Researcher: The target is holo-[acyl-carrier-protein] synthase from an Actinomycetes bacterium, and the binder is a nanobody. Residues are numbered sequentially along each chain.

Target sequence: MSQLPGVGIDLLEISRLEVALKRRPGLKLRLFDPGEIEFCERSRRPARQLATRFCAKEATIKALGLRSANMRDIVVCGGGMEPPRILLKGHAARVARDNGVSVSISLTHERGMAAAVAVTTRP

Starting nanobody, the first current lead: QVQLQESGGGLVQPGGSLRLSCAASGLIDNILAMGWFRQAPGKEREFVAMIRLISGRTDYADSVKGRFTISRDNGKNTVYLQMDSLKPEDTAVYYCAAAEGNVYNGGYADEFDSWGQGTQVTVSS

Here is the predicted structure of the unmutated complex.
């Protein structure tokens, strides 16, 4: 029986991501799916939205116990009129499938910090 | 791809200090973590320290905690390893490494995608 961590949490200063994206022009597309970028940039404060999604990807990696992952393989969908969800691709998707789990997330931000939790669930 | 260039190695007496540098060039937007490994003669390459470039969070091997500090230059893609209170057992070739994926259970060489050629650190009286 495979044993996953089952839960992951991540916390990030929003300004750290904002500075990194300004200094490294190609980084945004390295980290985020184009649809994620489009959604976040419709917001009045895109940096907050991008940071929470970064945290969601980090939390998901931890919940699945991945030693490494392509950040583009963990996509945050929804978050407007619908609750945010995770779409997994590649190695992350294979790990979830092989263990019979899905990933649920919750996102938040407060006082310049972004946070996310990810939990594996069985159908 | 990504090229890594180490510098700052040398000969030092026990209790001394050295500062290693590693400059990254090429497709640097692909790098999410950088770190240092070392290999003494006849031994396997071992983890020393790493830093995650977005969050700034660091990890250290137990053998170097409190003596070594990894840091980064936000204006350049350079990481540093400040090595204080050096001991003869720190003698090794030190390699800079970069990971293009996230490294969460770090300390494993196979999680790093690019490597420098190494710089010798020798600690002897």
């Amino acid at each position: 029986m495979s044993q996953l961590p089952g839960v992951g949490i991540d916390l990030l200063e929003i300004s750290r991501l904002e500075v990194a994206l300004k200094r490294r022009p190609g980084l945004k597309l390295r980290l985020f799916d184009p649809g994620e970028i489009e959604f976040c940039e419709r917001s009045r404060r895109p940096a907050r939205q991008l940071a929470t999604r970064f945290c969601a990807k980090e939390a998901t990696i931890k919940a699945l116990g991945l030693r490494s992952a392509n950040m583009r393989d963990i996509v945050v969908c929804g978050g407007g009129m619908e609750p945010p969800r995770i779409l997994l691709k590649g190695h992350a998707a294979r790990v979830a499938r092989d263990n019979g789990v899905s990933v649920s997330i919750s996102l938040t931000h407060e006082r310049g910090m972004a946070a996310a939790v990810a939990v594996t669930t069985r159908p | 791809q990504v090229q890594l260039q180490e510098s700052g190695g040398g000969l030092v007496q026990p209790g001394g200090s050295l500062r290693l540098s590693c400059a990254a060039s090429g497709l640097i937007d692909n790098i999410l973590a950088m770190g240092w490994f070392r290999q003494a003669p006849g031994k396997e390459r071992e983890f020393v320290a790493m830093i995650r470039l977005i969050s700034g969070r660091t990890d250290y091997a137990d053998s170097v905690k409190g003596r070594f500090t990894i840091s980064r230059d936000n204006g350049k893609n350079t990481v540093y390893l400040q090595m204080d209170s050096l001991k003869p057992e720190d003698t090794a070739v030190y390699y800079c490494a970069a990971a293009e994926g996230n490294v969460y259970n770090g300390g494993y060489a196979d999680e790093f995608d690019s490597w420098g050629q190494g710089t010798q650190v020798t600690v002897s009286s």

Modeller: Nothing here is measured in a lab: the structures are computed, and each effect is called from how a structure prediction model scores the interface.

Researcher: Take Asp29→Leu/Arg57→Lys. Asp29, in CDR1, forms a salt bridge with target Arg24 and bonds to the backbone of Gly26. Arg57, in CDR2, forms a salt bridge with target Asp10 and bonds to the backbone of Leu11. Does this variant affect how the binder binds?

Modeller: It doesn't appear to; predicted binding is about the same, and the current lead stays. Leu29 loses the salt bridge but still lies against Arg24, while Lys57 keeps both of Arg57's contacts. Probably the retained positive charge opposite Asp10 helps the pair hold level.

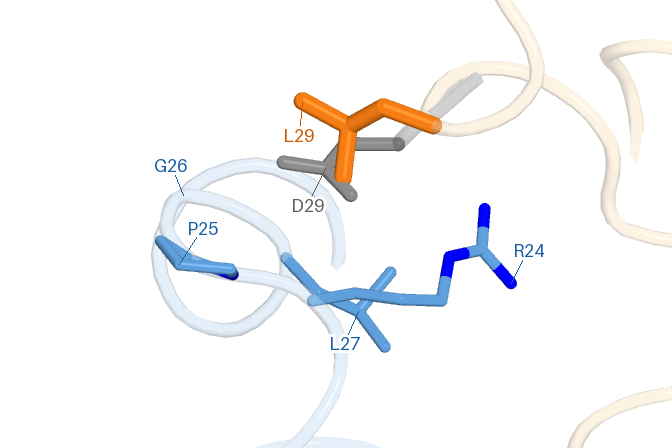
Asp29→Leu near target Arg24, Pro25, Gly26 and Leu27, with the old side chain in gray, the new one in orange and the target's residues in blue. Each close-up shows one of several predicted models, with close polar atoms joined by dashes; a bond that most other predictions lack is treated as absent in the text.

Researcher: Next is Ile28→Val/Ser55→Thr. The backbone of Ile28, in CDR1, hydrogen-bonds to target Arg24, and that of Ser55, in CDR2, to target Arg16. Is this variant preferred over the current lead?

Modeller: No; neither is predicted to bind better, so the lead is unchanged. Val28 makes only slight contact with Arg24. Thr55 keeps the backbone bond to Arg16 and adds contact with target Phe54. Both substitutions are modest in size and chemistry, which may be why little changes.

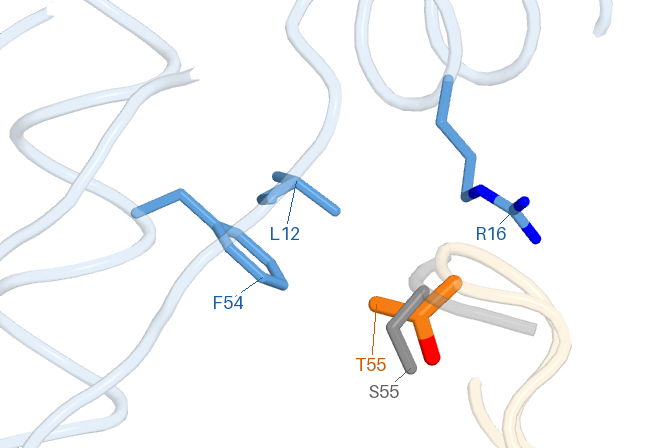
Ser55→Thr beside target Leu12, Arg16 and Phe54.

Researcher: Now a single substitution in CDR3, Asn102→Tyr. Asn102 rests on target Ile61 and pairs backbone to backbone with Ala69. Is the variant a stronger binder than the current lead, or a weaker one?

Modeller: A much stronger binder, by prediction, and it becomes the current lead. Tyr102 keeps the backbone pairing, hydrogen-bonds to target Glu58 and covers Glu58, Ile61 and Met71. A larger aromatic side chain that also carries a hydroxyl likely suits this mix of greasy and acidic residues.

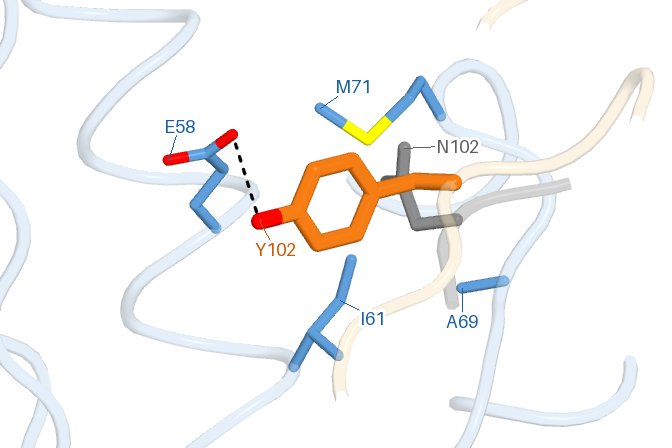
Asn102→Tyr facing target Glu58, Ile61, Ala69 and Met71.

Researcher: Does Ile28→Gln/Tyr102→Met change binding? Ile28 still offers its backbone to Arg24, and Tyr102 has the contacts just described.

Modeller: It seems to: predicted binding weakens, and the lead stays. Gln28 makes little contact with Arg24. Met102 still covers Glu58, Ile61 and Met71, and reaches target Phe54, but the hydrogen bond to Glu58 is gone. Methionine's side chain can't readily replace that bond, a plausible part of the loss, though the two substitutions aren't separated.

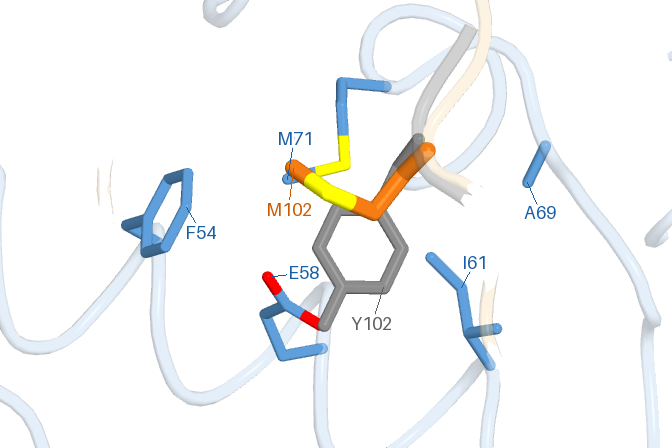
Tyr102→Met with target Phe54, Glu58, Ile61, Ala69 and Met71.

Researcher: Consider Asn30→Ala/Tyr108→Asp. Asn30, in CDR1, lies against target Arg30, and Tyr108, in CDR3, against target Arg67. Would this variant be preferred?

Modeller: No, the current lead is predicted to bind better. Ala30 still touches Arg30, and Asp108 forms a salt bridge with Arg67, yet the binder's Asp110 loses its own salt bridge to that same arginine. The new acid may simply compete for a charge already satisfied. Which substitution costs more is unresolved.

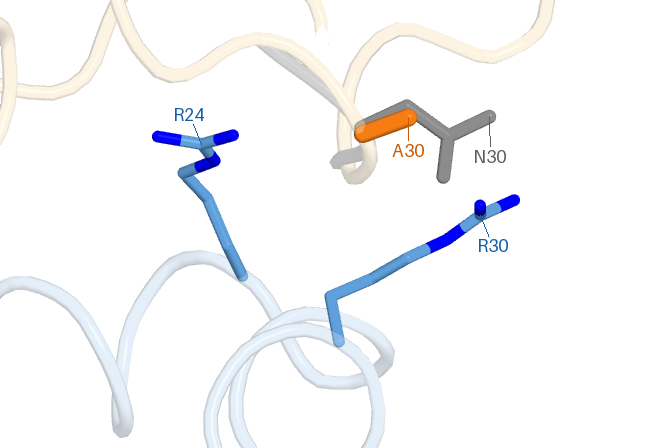
Asn30→Ala near target Arg24 and Arg30.

Researcher: Then Asp29→Arg/Ile54→Phe. Asp29 contacts Arg24 and Gly26 on the target. Ile54, in CDR2, sits among target Leu17, Leu27, Leu31 and Phe54. Stronger or weaker?

Modeller: A far weaker one, by prediction; the lead stays. The model doesn't settle on a reliable placement for this variant, so there are no new contacts to interpret. Arg29 would put positive charge near Arg24, a likely source of repulsion, but the share belonging to Phe54 can't be told.

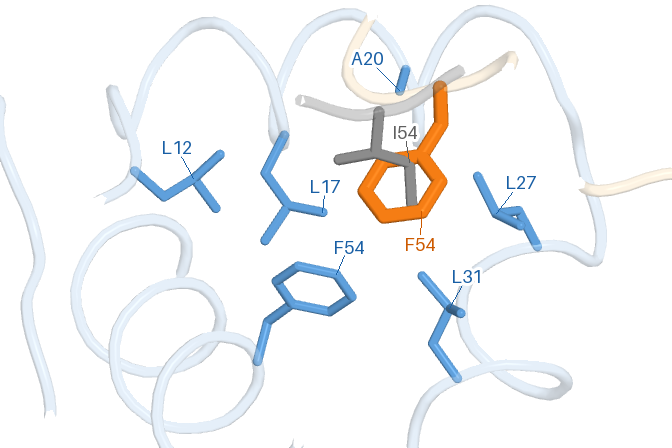
Ile54→Phe among target Leu12, Leu17, Ala20, Leu27, Leu31 and Phe54.

Researcher: What about Asn30→Ser/Tyr102→Ser? Asn30 rests on Arg30; Tyr102 bonds to Glu58 and covers Ile61 and Met71. Does the variant affect binding?

Modeller: It seems to: predicted binding improves, and this is the new current lead. Ser30 only grazes Arg24 and Arg30. Ser102 covers less surface than tyrosine but keeps the bond to Glu58, the backbone pairing with Ala69 and contact with Met71. Keeping a polar group at 102 may matter more than bulk, but the contacts don't explain why the pair gains.

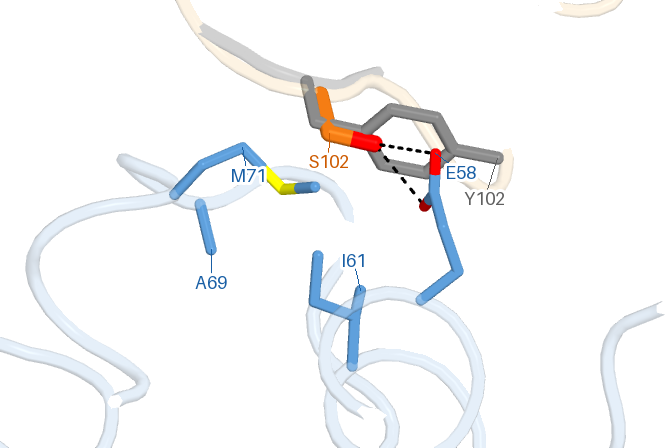
Tyr102→Ser facing target Glu58, Ile61, Ala69 and Met71.

Researcher: Now Ile54→Leu alone. In the current lead, Ile54 touches target Leu12, Leu17, Leu27, Leu31 and Phe54. Is the variant preferred?

Modeller: No, the current lead is predicted to bind far better. Leu54 keeps only Leu17 and Phe54, and the binder's Arg57 loses its salt bridge with Asp10. Leucine is just as greasy as isoleucine, so the difference in side-chain shape is the likely cause.

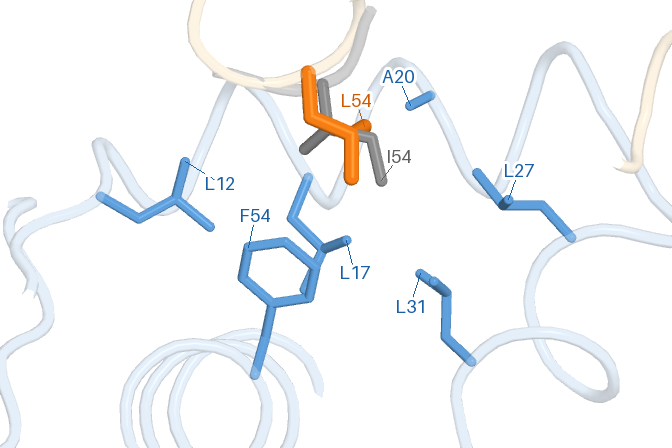
Ile54→Leu among target Leu12, Leu17, Ala20, Leu27, Leu31 and Phe54.

Researcher: Leu32→Asp is next. Leu32, in CDR1, lies against target Leu31. Which describes this variant better, stronger or weaker?

Modeller: Far weaker, by prediction, so the lead stays. Asp32 does form salt bridges with target Arg24 and Arg30, but contact with Leu31 disappears, as do Asp29's contacts with Gly26. A charged side chain is a poor match for a leucine, and the new salt bridges apparently don't compensate.

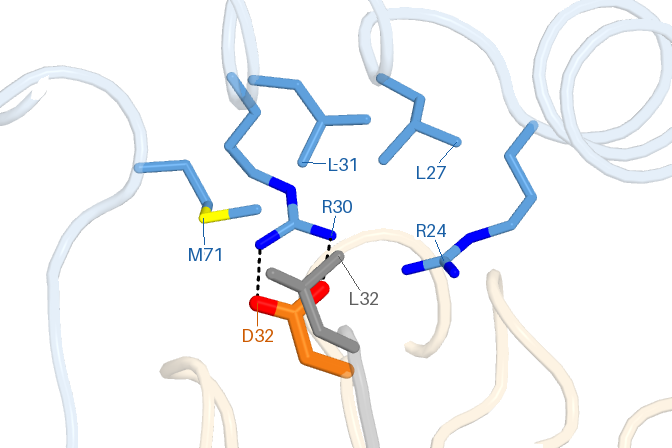
Leu32→Asp near target Arg24, Leu27, Arg30, Leu31 and Met71.

Researcher: Does Tyr104→Gly affect binding? Tyr104, in CDR3, covers target Ile61 and Lys62 and pairs backbone to backbone with Arg67.

Modeller: It seems to: predicted binding weakens, and the lead stays. Gly104 keeps the backbone pairing but has no side chain to cover Ile61 or Lys62. With only this residue changed, the missing side chain is the natural suspect.

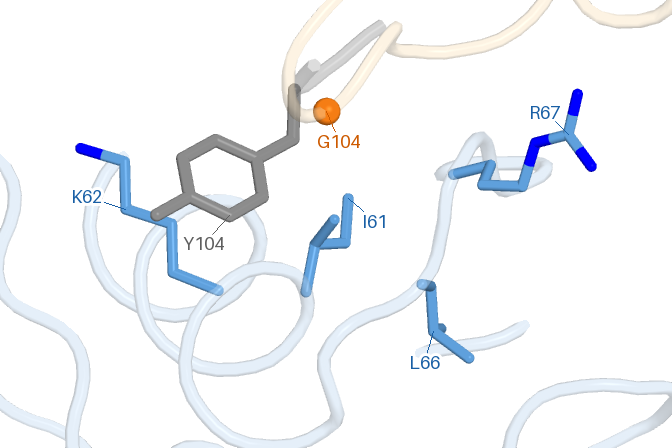
Tyr104→Gly beside target Ile61, Lys62, Leu66 and Arg67.

Researcher: Would Leu32→Phe/Glu111→Tyr be preferred? Leu32 touches target Leu31, and Glu111, in CDR3, forms a salt bridge with target Arg67.

Modeller: No, the current lead is predicted to bind far better. The variant's placement is too uncertain for its contacts to be read. Tyr111 can't supply the negative charge that Glu111 holds against Arg67, a likely contributor, but Phe32 may be at fault too.

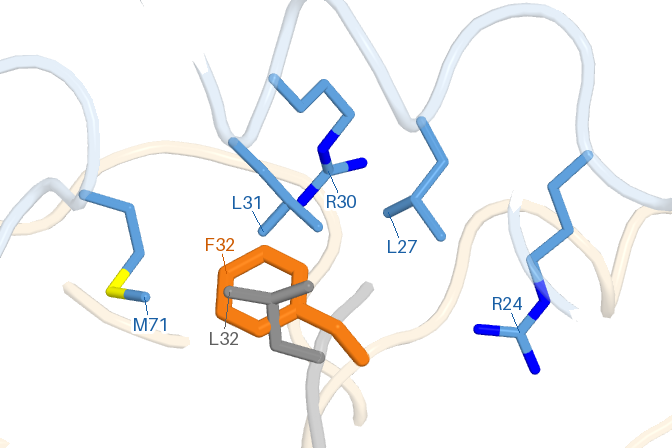
Leu32→Phe near target Arg24, Leu27, Arg30, Leu31 and Met71.

Researcher: Back to CDR2 with Ser55→Ala, where the Ser55 backbone bonds to Arg16. Stronger or weaker?

Modeller: A weaker one, by prediction; the lead stays. Ala55 sits only loosely near Leu12 and Arg16, its backbone bond gone, and Arg57 loses its salt bridge with Asp10. Since the serine's listed bond comes from its backbone, the missing hydroxyl doesn't directly explain the loss.

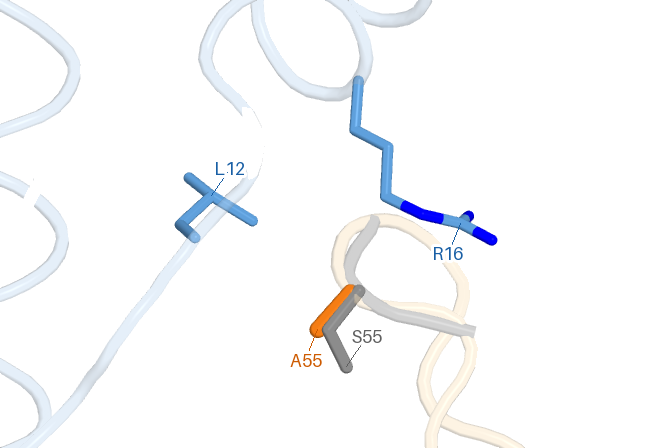
Ser55→Ala beside target Leu12 and Arg16.

Researcher: And Ser55→Glu, at the same spot? Does it affect binding?

Modeller: It seems to: predicted binding weakens, and the lead stays. Glu55 keeps the backbone bond to Arg16 and touches target Phe54, but it brings negative charge close to target Glu58, and the Arg57 to Asp10 salt bridge is lost again. Repulsion between the two acids is a likely factor.

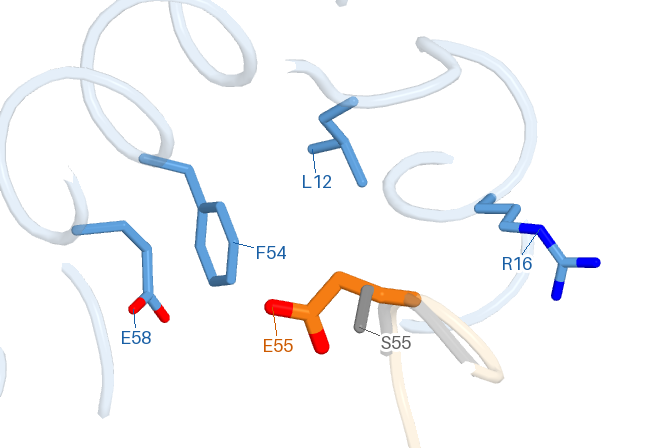
Ser55→Glu near target Leu12, Arg16, Phe54 and Glu58.

Researcher: Next, Leu32→Trp/Val103→Tyr. Leu32 touches Leu31, while Val103, in CDR3, sits loosely near target Arg67 and Ser68. Is this variant preferred?

Modeller: No, the current lead is predicted to bind far better. Again the modelled placement is unreliable, so no contacts can be cited. Both new side chains are much bulkier, and crowding is possible, but the pair doesn't show which one matters.

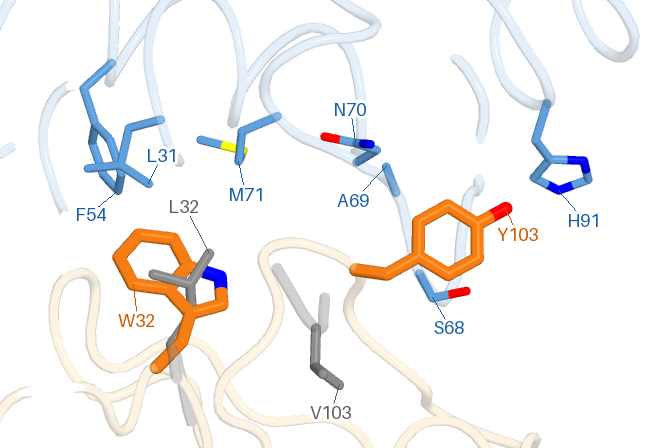
Leu32→Trp/Val103→Tyr with target Leu31, Phe54, Ser68, Ala69, Asn70, Met71 and His91.

Researcher: Consider Gly101→Ile/Tyr104→Gln. Gly101, in CDR3, only skims target Arg30 and Ala69; Tyr104 covers Ile61 and Lys62. Stronger or weaker?

Modeller: A stronger binder, by prediction, and the new current lead. Ile101 lies against target Ser68, Ala69 and Asn70. Gln104 keeps the backbone pairing with Arg67, touches Ile61 and Arg67, and hydrogen-bonds to Glu58. Added side-chain contact at 101 and the polar bond at 104 may both help; their shares aren't separated.

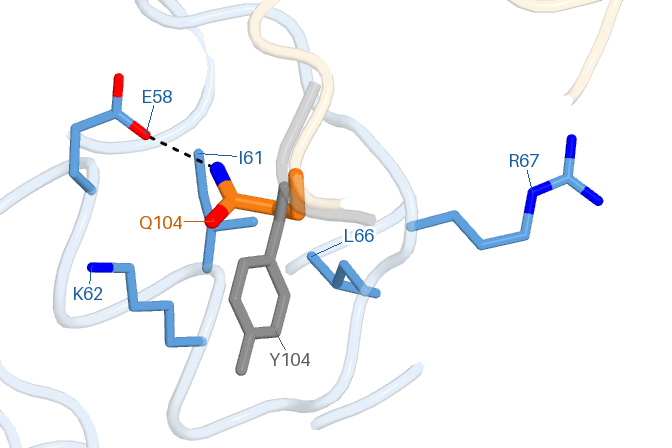
Tyr104→Gln facing target Glu58, Ile61, Lys62, Leu66 and Arg67.

Researcher: Does Ile54→Phe/Tyr108→Phe affect binding? Ile54 touches Leu12, Leu17, Leu27, Leu31 and Phe54, and Tyr108 lies against Arg67.

Modeller: It seems to: predicted binding weakens greatly, and the lead stays. Phe54 reaches target Leu17, Ala20 and Phe54 but loses Leu12, Leu27 and Leu31. Phe108 still covers Arg67. The bulkier ring probably fits the leucine cluster poorly, though the pair was changed together.

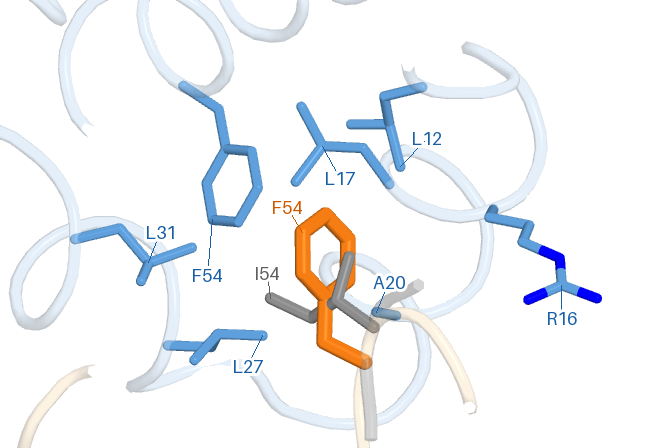
Ile54→Phe among target Leu12, Arg16, Leu17, Ala20, Leu27, Leu31 and Phe54.

Researcher: Where does that leave the design?

Modeller: The overall best is the Gly101→Ile/Tyr104→Gln variant, which also carries Ser30 and Ser102. It is predicted to bind far better than the starting nanobody.

Final sequence: QVQLQESGGGLVQPGGSLRLSCAASGLIDSILAMGWFRQAPGKEREFVAMIRLISGRTDYADSVKGRFTISRDNGKNTVYLQMDSLKPEDTAVYYCAAAEISVQNGGYADEFDSWGQGTQVTVSS

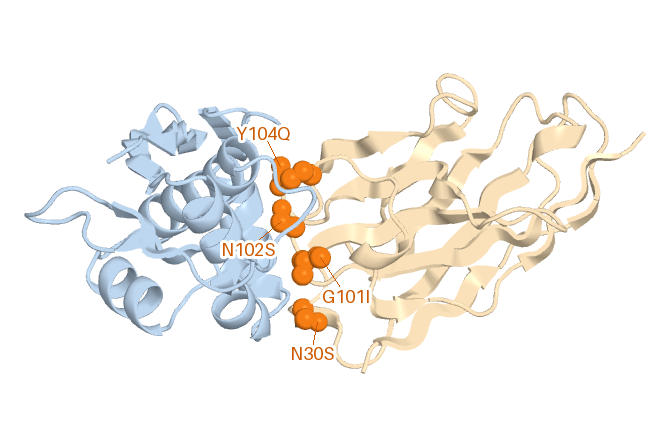
The whole final complex, with the target in pale blue, the binder in pale orange and the side chains that differ from the start as orange spheres.

Researcher: So what does this target want from a binder?

Modeller: The predictions favor isoleucine at 54, set among the target's leucines and Phe54: leucine alone is far worse, and phenylalanine fails in both pairs that include it. They favor leucine at 32, against target Leu31. Aspartate alone is far worse there, and the aromatic replacements fail too, though always alongside another change.

In CDR3, position 102 does well with a side chain that hydrogen-bonds to Glu58, as tyrosine and serine do. Position 104 needs a side chain over Ile61: glycine is worse, while glutamine does well, though only tested together with Ile101. That isoleucine adds contact around Ala69.

Charge should be matched. A positive residue at 57 suits Asp10, and acids at 110 and 111 face Arg67, though neither acid is tested alone. At 55, keep serine; threonine seems tolerated in a pair, but alanine and glutamate are each worse. Avoid placing an acid near Glu58, or trading greasy contact with Leu31 for charge. Positions 28, 29, 30 and 108 change only in pairs, so their own preferences remain open.